The target is a carrier domain-containing protein from Streptomycetaceae, or possibly just one domain of it. The site takes in the chain's N-terminus and the start of the first helix, a loop a little further on, and a stretch of helix near the C-terminus.

Target sequence: MSPVQSILRSALTAKFEVPGSAIVPEASLESLGLDSLSLAELALILQEELGVKVEEHETAGSTTVGELSRVLLAKCATATAGAQ

The binder is a nanobody of 125 residues, starting from this sequence: EVQLVESGGGLVQPGGSLRLSCAASGFTISDYVMAWFRQAPGKEREGVSGIVVSSGRAYYADSVKGRFTISSDNAKNTVYLQMNSLRPEDTAVYYCARIDFTLSSDGNDTPYYYWGKGTLVTVSS

Modelled complex:
């Protein structure tokens, strides 16, 4: 399991109590029960855990789990590990 | 069969430009993250640029921001890297990559990396 997949799944299941069976690529974040505050918290958690900037529009309620995963993968692929 | 074929590499003087192409076959690029990586002699392979093809969102390593532009032509199933203001430190083999993974309800996620064979870019006087 890649760090992106592991961190995203863990955040959704542990922090936001999303059932693991509901976490599929086509599911929108709002369909998983995340409201505007939860979406903002998710962006902060992902930014902290992955070390990449996560912008508010990247975790919009209409964003699917699959699309968010692809955004995070692209950001991580181009991030330099220079800060640590 | 999935194939990524890079082209457009060559020898160029500092300050010059090159455009790399990555022709994809065996899959539709619009469903994936497509990316360019590079590897200079004696260094680790590093990410240069990535694009979420479905949305067109592009990302860049700090070292190339403002100089390189990633784009796609979905009708040709091809990804491009326009490289401007080239420097000697940009000398490397450039690889096209497909990056994707599957999220499953049982938690068994399987990330994919599919690599082309690379195209050499040499920036030298």
């Amino acid at each position: 399991m890649s760090p992106v997949q592991s961190i995203l799944r863990s955040a959704l299941t542990a922090k936001f109590e999303v059932p693991g069976s509901a976490i599929v690529p086509e599911a929108s974040l709002e369909s998983l029960g995340l409201d505007s505050l939860s979406l903002a918290e998710l962006a902060l958690i992902l930014q902290e855990e992955l070390g990449v900037k996560v912008e508010e529009h990247e975790t919009a309620g209409s964003t699917t789990v699959g699309e968010l995963s692809r955004v995070l993968l692209a950001k991580c692929a181009t991030a330099t590990a220079g800060a640590q | 069969e999935v194939q990524l074929v890079e082209s457009g590499g060559g020898l160029v003087q500092p300050g010059g430009s090159l455009r790399l192409s990555c022709a994809a076959s065996g899959f539709t690029i619009s469903d994936y993250v497509m990316a360019w990586f590079r590897q200079a002699p004696g260094k680790e392979r590093e990410g240069v640029s990535g694009i979420v093809v479905s949305s067109g969102r592009a990302y860049y390593a700090d070292s190339v921001k403002g100089r390189f532009t990633i784009s796609s032509d979905n009708a040709k199933n091809t990804v491009y890297l326009q490289m401007n203001s080239l420097r000697p430190e940009d000398t490397a083999v450039y690889y096209c990559a497909r990056i994707d993974f599957t999220l499953s309800s049982d938690g068994n996620d399987t990330p994919y990396y599919y690599w082309g064979k690379g195209t050499l870019v040499t920036v030298s006087s």

Residues are numbered sequentially along each chain, not by an antibody scheme. Every structure and binding outcome here is computed rather than measured. Each step makes one substitution in the binder and is compared with the baseline, the best design so far.

Under V52I, in CDR2, predicted affinity for the target holds steady. Valine packs against R70 and V71 on the target's C-terminal helix, and isoleucine does the same, so the extra carbon finds no new partner. Nearby, the binder's Y59 loses its hydrogen bond to the target's E58, at no evident cost. We keep the valine.

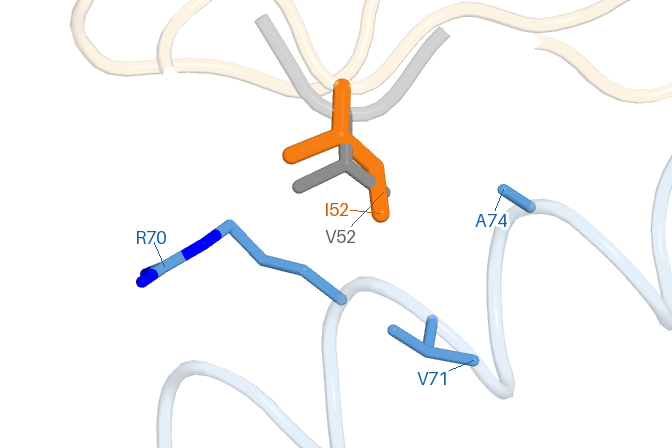
V52I beside target residues R70, V71 and A74, with the old side chain gray, the new one orange and the target's residues blue. Each close-up shows one of several predicted models, with close polar atoms joined by dashes; the text counts only contacts that most of the models share.

In terms of predicted binding, S55E leaves the binder on par with the baseline. This CDR2 serine has no consistent contact with the target, and glutamate brings a negative charge close to the target's E67. That pairing is unfavorable in principle, but an exposed, flexible side chain can probably turn away. Serine stays.

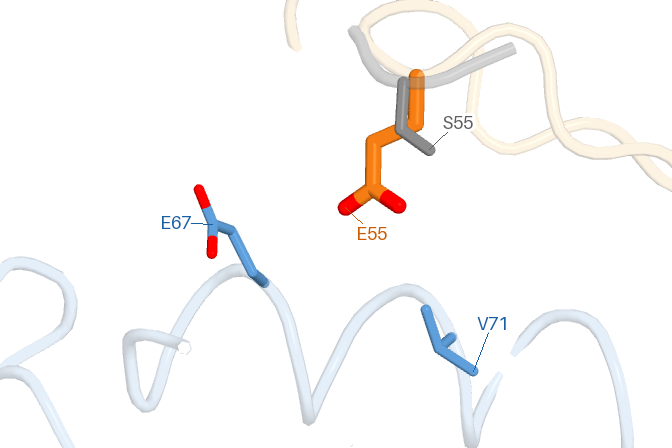
S55E with target residues E67 and V71.

For the Y59R variant, computed affinity declines sharply. The CDR2 tyrosine lies against the target's A74 and K75 and hydrogen bonds to E58, whereas with arginine the binder cannot be placed reliably at all. Arginine might have paired with E58, but it gives up a flat ring and brings positive charge toward K75. Either could account for the loss, and we retain Y59.

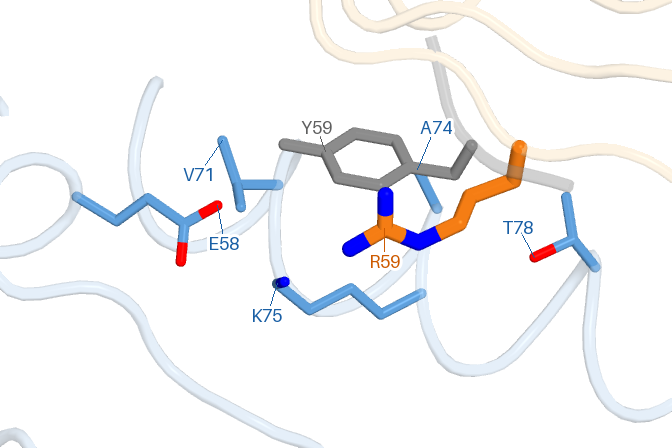
Y59R among target residues E58, V71, A74, K75 and T78.

Y32H, in CDR1, comes out as a neutral change in predicted binding. The tyrosine only grazes the target's R70, and histidine makes no lasting contact, so there seems to be little here to lose. The binder's S105 also slips off the target's S21. The baseline is unchanged.

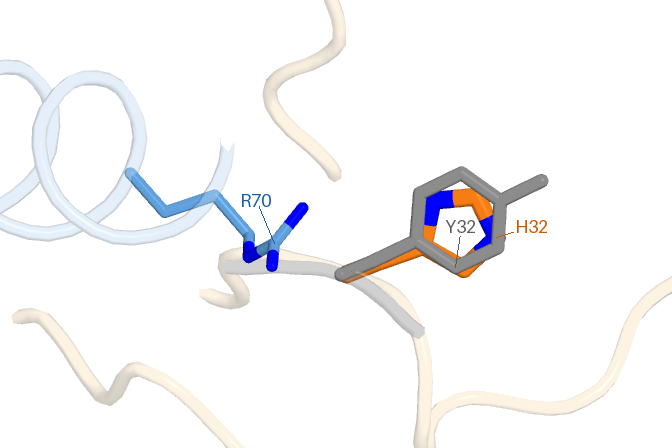
Y32H near the target's R70.

Under D100Q, in CDR3, modelled affinity goes down. Neither aspartate nor glutamine touches the target consistently, so the contacts don't explain it. The acid may help shape the loop or complement the target's R70 from a distance, but that is conjecture. We keep D100.

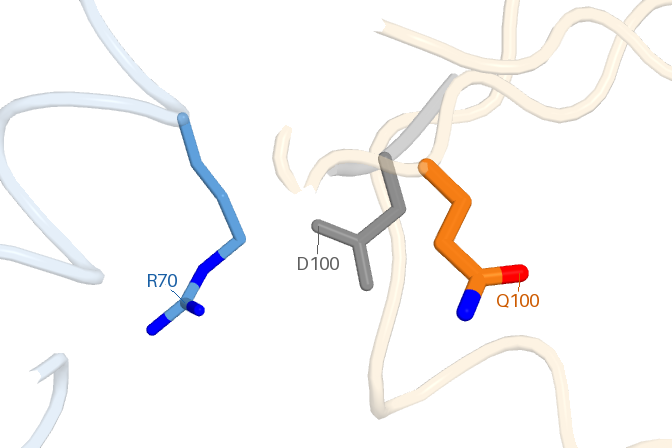
D100Q with the target's R70.

I99R is expected to make the binder far inferior to the baseline. The isoleucine, early in CDR3, packs against the target's L73, and the arginine variant has no dependable binding pose. I suspect a long, charged side chain cannot be accommodated against this nonpolar part of the helix. The substitution is dropped.

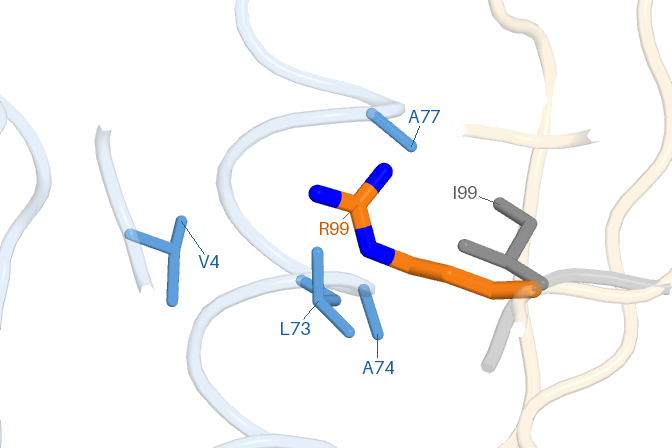
I99R, with the variant laid onto the earlier design's pose, by target residues V4, L73, A74 and A77.

For the I99T variant, predicted affinity also falls steeply, and again no convincing pose emerges. Threonine keeps the branched shape of isoleucine, but is shorter and offers L73 a hydroxyl in place of hydrocarbon. With both a large charged residue and a small polar one faring so badly, the likely requirement is hydrophobic bulk. I99 remains.

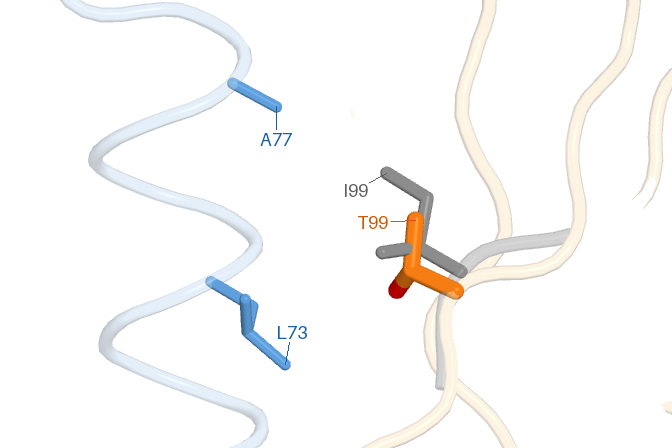
I99T next to target residues L73 and A77.

T110G, further along CDR3, is a predicted improvement. Threonine merely brushes the target's Q5, while glycine makes a main-chain hydrogen bond with the backbone of the target's S2. The binder's neighboring P111 also gains packing against L73, although its S105 leaves the target's S21 and its D109 loses a salt bridge to the target's R9. Glycine's conformational freedom plausibly lets the loop settle differently against the N-terminus. T110G becomes the baseline.

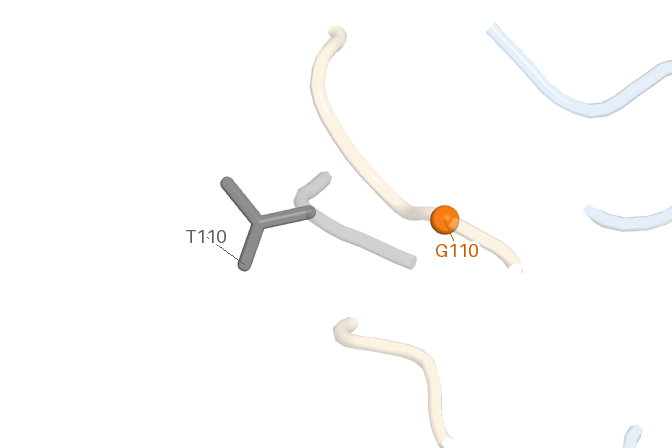
T110G, with the old binder laid onto the new pose and no target residue close enough to draw.

Under P111E, computed affinity goes up. Proline packs against the target's S2 and L73. Glutamate keeps L73, trades S2 for P3, V4 and Q5, and hydrogen bonds to the backbone of V4 and Q5. These residues begin the first helix, where amide groups lack their usual partners and the helix dipole favors a negative charge, so the glutamate probably acts as a helix cap.

The rest of CDR3 responds too: L103 gains contact with the target's I23, S105 returns to S21, and D109 recovers its salt bridge with R9. We carry T110G/P111E forward as the baseline.

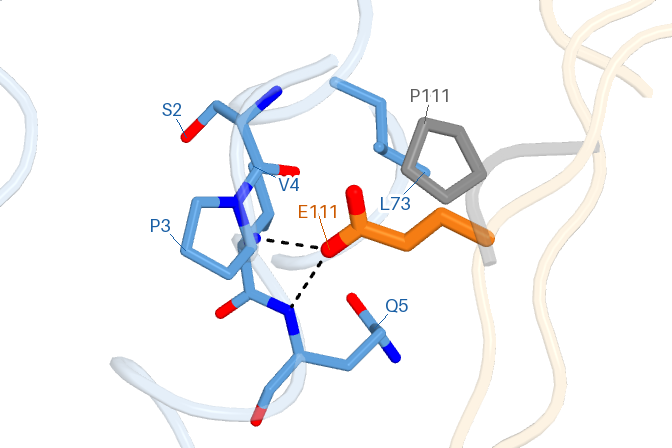
P111E with target residues S2, P3, V4, Q5 and L73.

As for predicted binding, D109Q leaves the binder level with this baseline. Aspartate packs against the target's Q5 and R9 and forms the salt bridge; glutamine stays on Q5 and hydrogen bonds to R9 instead. The binder's L103 loses touch with the target's P25. A charge at 109 appears unnecessary, but removing it gains nothing, so aspartate stays.

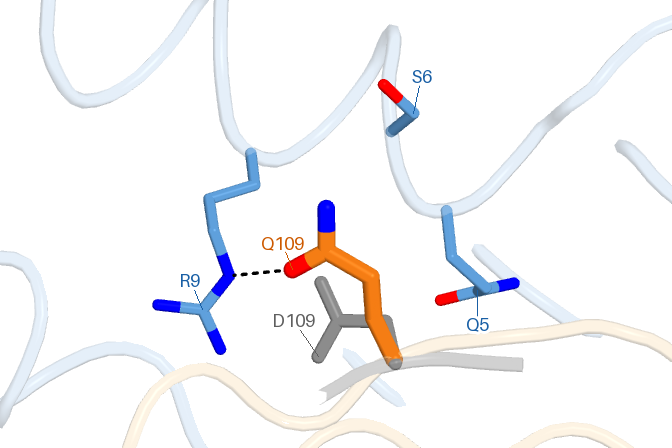
D109Q beside target residues Q5, S6 and R9.

For the S105R variant, modelled affinity holds steady. The CDR3 serine rests on the target's S21. Arginine keeps that contact, hydrogen bonds to the S21 backbone and reaches V24. These additions may only just repay the cost of ordering a long, flexible side chain at the edge of the site. We stay with serine.

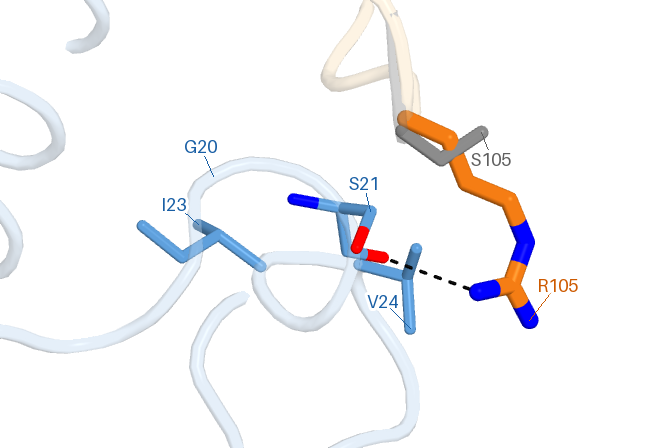
S105R with target residues G20, S21, I23 and V24.

Y59H amounts to a neutral change in the prediction. Histidine lies against the target's A74 and K75 as tyrosine does, but without the hydrogen bond to E58, and the binder's L103 loses its contact with I23. Set beside the arginine result, this suggests that a ring matters more here than the hydrogen bond. Tyrosine is retained.

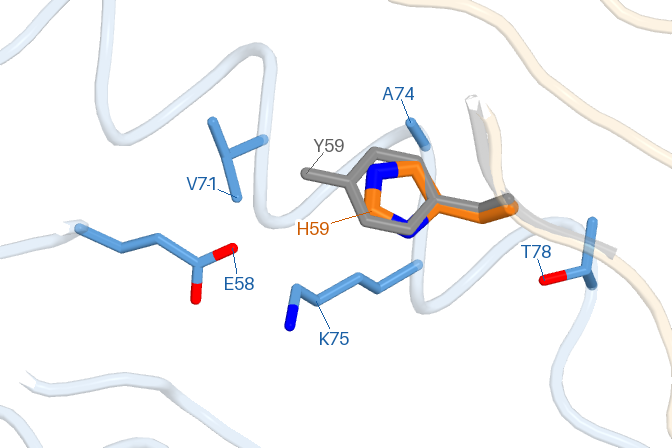
Y59H among target residues E58, V71, A74, K75 and T78.

Under L103K, predicted affinity drops a long way. This CDR3 leucine sits among the target's Q5, I23, P25 and V65, a largely nonpolar patch, while lysine makes no stable contact, presumably because its charge is better off in water.

The disturbance spreads along the binder's loop. S104 loses a backbone hydrogen bond to R9, S105 leaves S21 and F101 leaves G66. New packing of F101 on the target's V4 and of E111 on S2 evidently does not compensate. Leucine looks like an anchor for the loop, and we keep it.

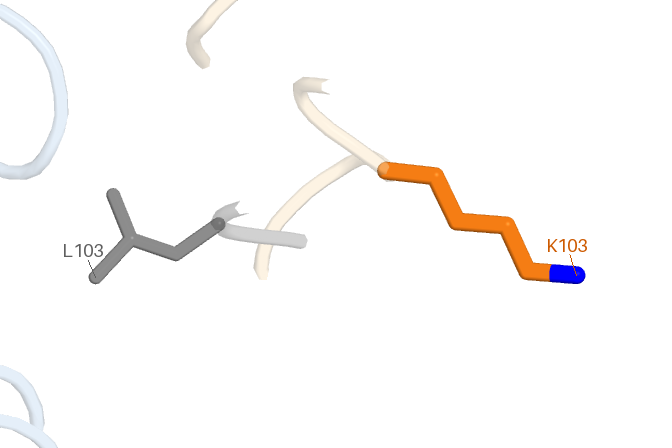
L103K, with the old binder laid onto the new pose and no target residue near enough to show.

D109S is expected to bind about as well as the baseline. Serine only skims the target's Q5, S6 and R9, giving up both the packing and the salt bridge of aspartate. Together with D109Q, this argues that the ion pair contributes little net binding, as is common for salt bridges exposed to solvent. The baseline stands.

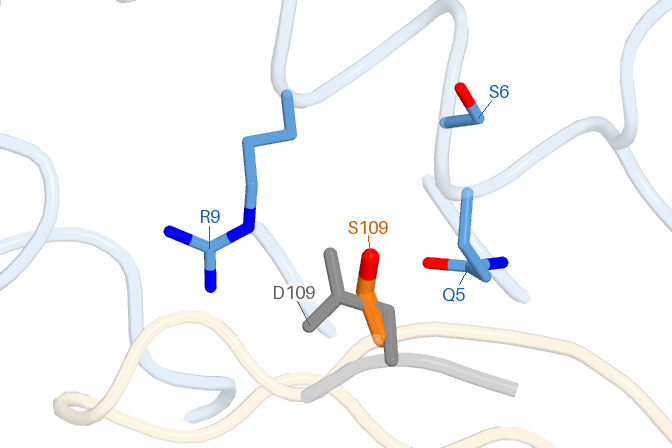
D109S beside target residues Q5, S6 and R9.

For the G110S variant, computed affinity is essentially unchanged. In the current baseline the glycine only grazes the target's Q5, its earlier hydrogen bond to S2 no longer evident, and serine does likewise. The binder's E111 shifts off P3 to pack against and hydrogen bond with S2. So glycine itself is not required, at least alongside E111, and the earlier gain may have come from shedding threonine's branched side chain. G110 stays.

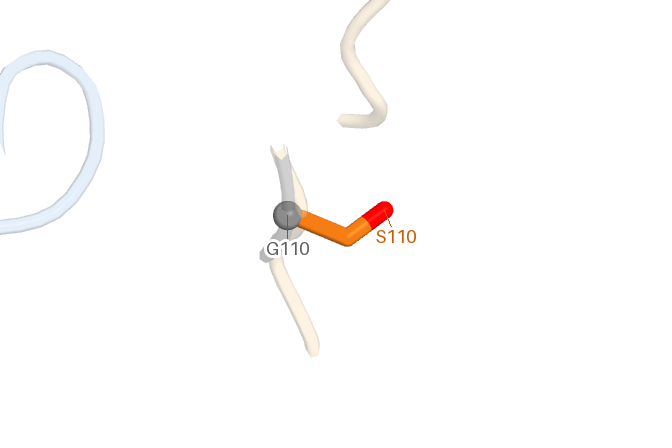
G110S, with no target residue within drawing range.

V52I, now on the T110G/P111E background, is again a neutral change in predicted binding. Isoleucine packs against the target's R70 and V71 just as valine does, and the binder's Y59 once more loses its hydrogen bond to E58. The changes in CDR3 seem not to alter what this position needs, and we keep valine.

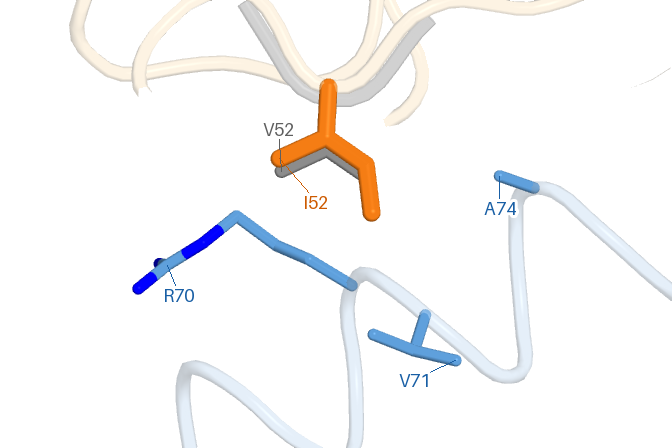
V52I on the T110G/P111E background, with target residues R70, V71 and A74.

Under Y59F, modelled affinity holds steady. Removing the hydroxyl removes the hydrogen bond to the target's E58 and leaves the ring against A74 and K75. The binder's R57 comes close to the like-charged K75, without apparent penalty. This is the cleanest indication that the ring does the work at 59. The baseline keeps its tyrosine.

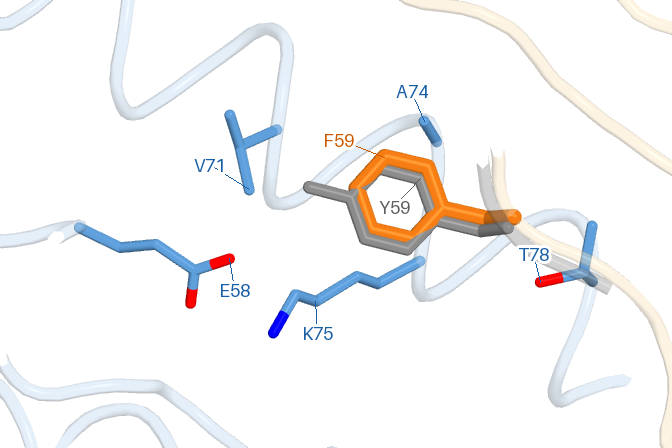
Y59F among target residues E58, V71, A74, K75 and T78.

F101I is predicted to make the binder inferior to the baseline. This CDR3 phenylalanine spans the target's Q5, G66, S69 and L73, bridging the first and last helices. Isoleucine holds on to all but G66, while the binder's E111 loses its packing on P3 and V4 and its hydrogen bond to the V4 backbone. Hydrophobicity alone seems insufficient: the broad ring probably both fills the space by G66 and helps seat the loop. F101 is kept.

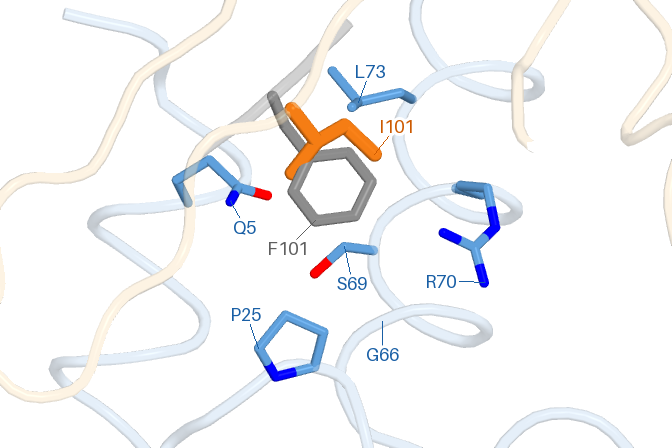
F101I with target residues Q5, P25, G66, S69, R70 and L73.

For the F101S variant, expected affinity declines as well. Of the ring's partners on the target, serine retains only Q5. The binder's L103 leaves I23, and E111 gives up packing on P3 and V4 for S2. Both smaller residues thus unsettle E111, which supports the idea that the ring helps position the rest of CDR3. We keep phenylalanine.

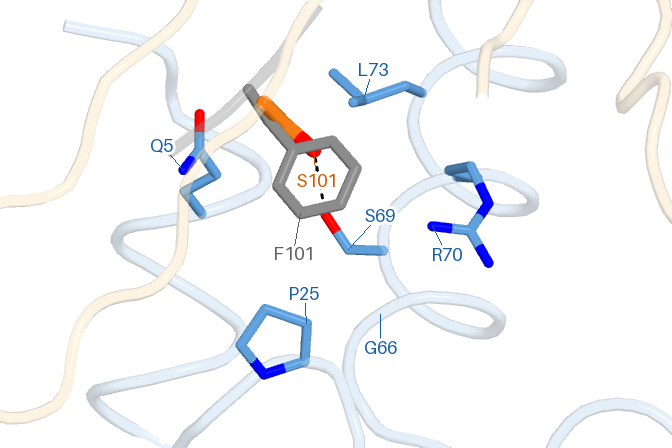
F101S with target residues Q5, P25, G66, S69, R70 and L73.

The best design overall is T110G/P111E. It is predicted to bind far better than the starting nanobody, although its modelled interface is only moderately confident.

Final sequence: EVQLVESGGGLVQPGGSLRLSCAASGFTISDYVMAWFRQAPGKEREGVSGIVVSSGRAYYADSVKGRFTISSDNAKNTVYLQMNSLRPEDTAVYYCARIDFTLSSDGNDGEYYYWGKGTLVTVSS

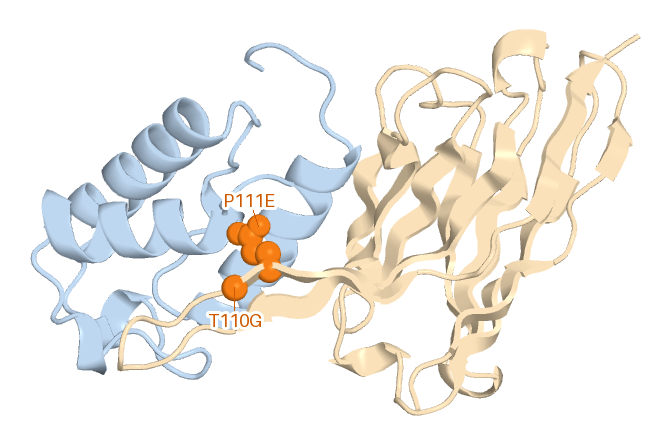
The whole final complex, with the target pale blue, the binder pale orange and the side chains that differ from the start as orange spheres.

The predictions favor a binder whose CDR3 brings hydrophobic side chains to this site: isoleucine at 99 against the target's L73, a large aromatic ring at 101 over G66, S69 and L73, and leucine at 103 among I23, P25 and V65. They also favor glutamate at 111, meeting the backbone of the target's V4 and Q5, preceded by a small residue such as glycine or serine. In CDR2 they favor a ring at 59 against A74 and K75, whether tyrosine, phenylalanine or histidine, and accept valine or isoleucine at 52. Aspartate at 100 is worth keeping, though the reason is unclear.

The changes to avoid, by these calculations, are a positive charge at 59, 99 or 103, a small polar residue at 99, and a smaller side chain at 101. Binder positions 32, 55, 105 and 109 tolerate the substitutions tried, and adding or removing polar contacts at that periphery makes little difference to predicted binding.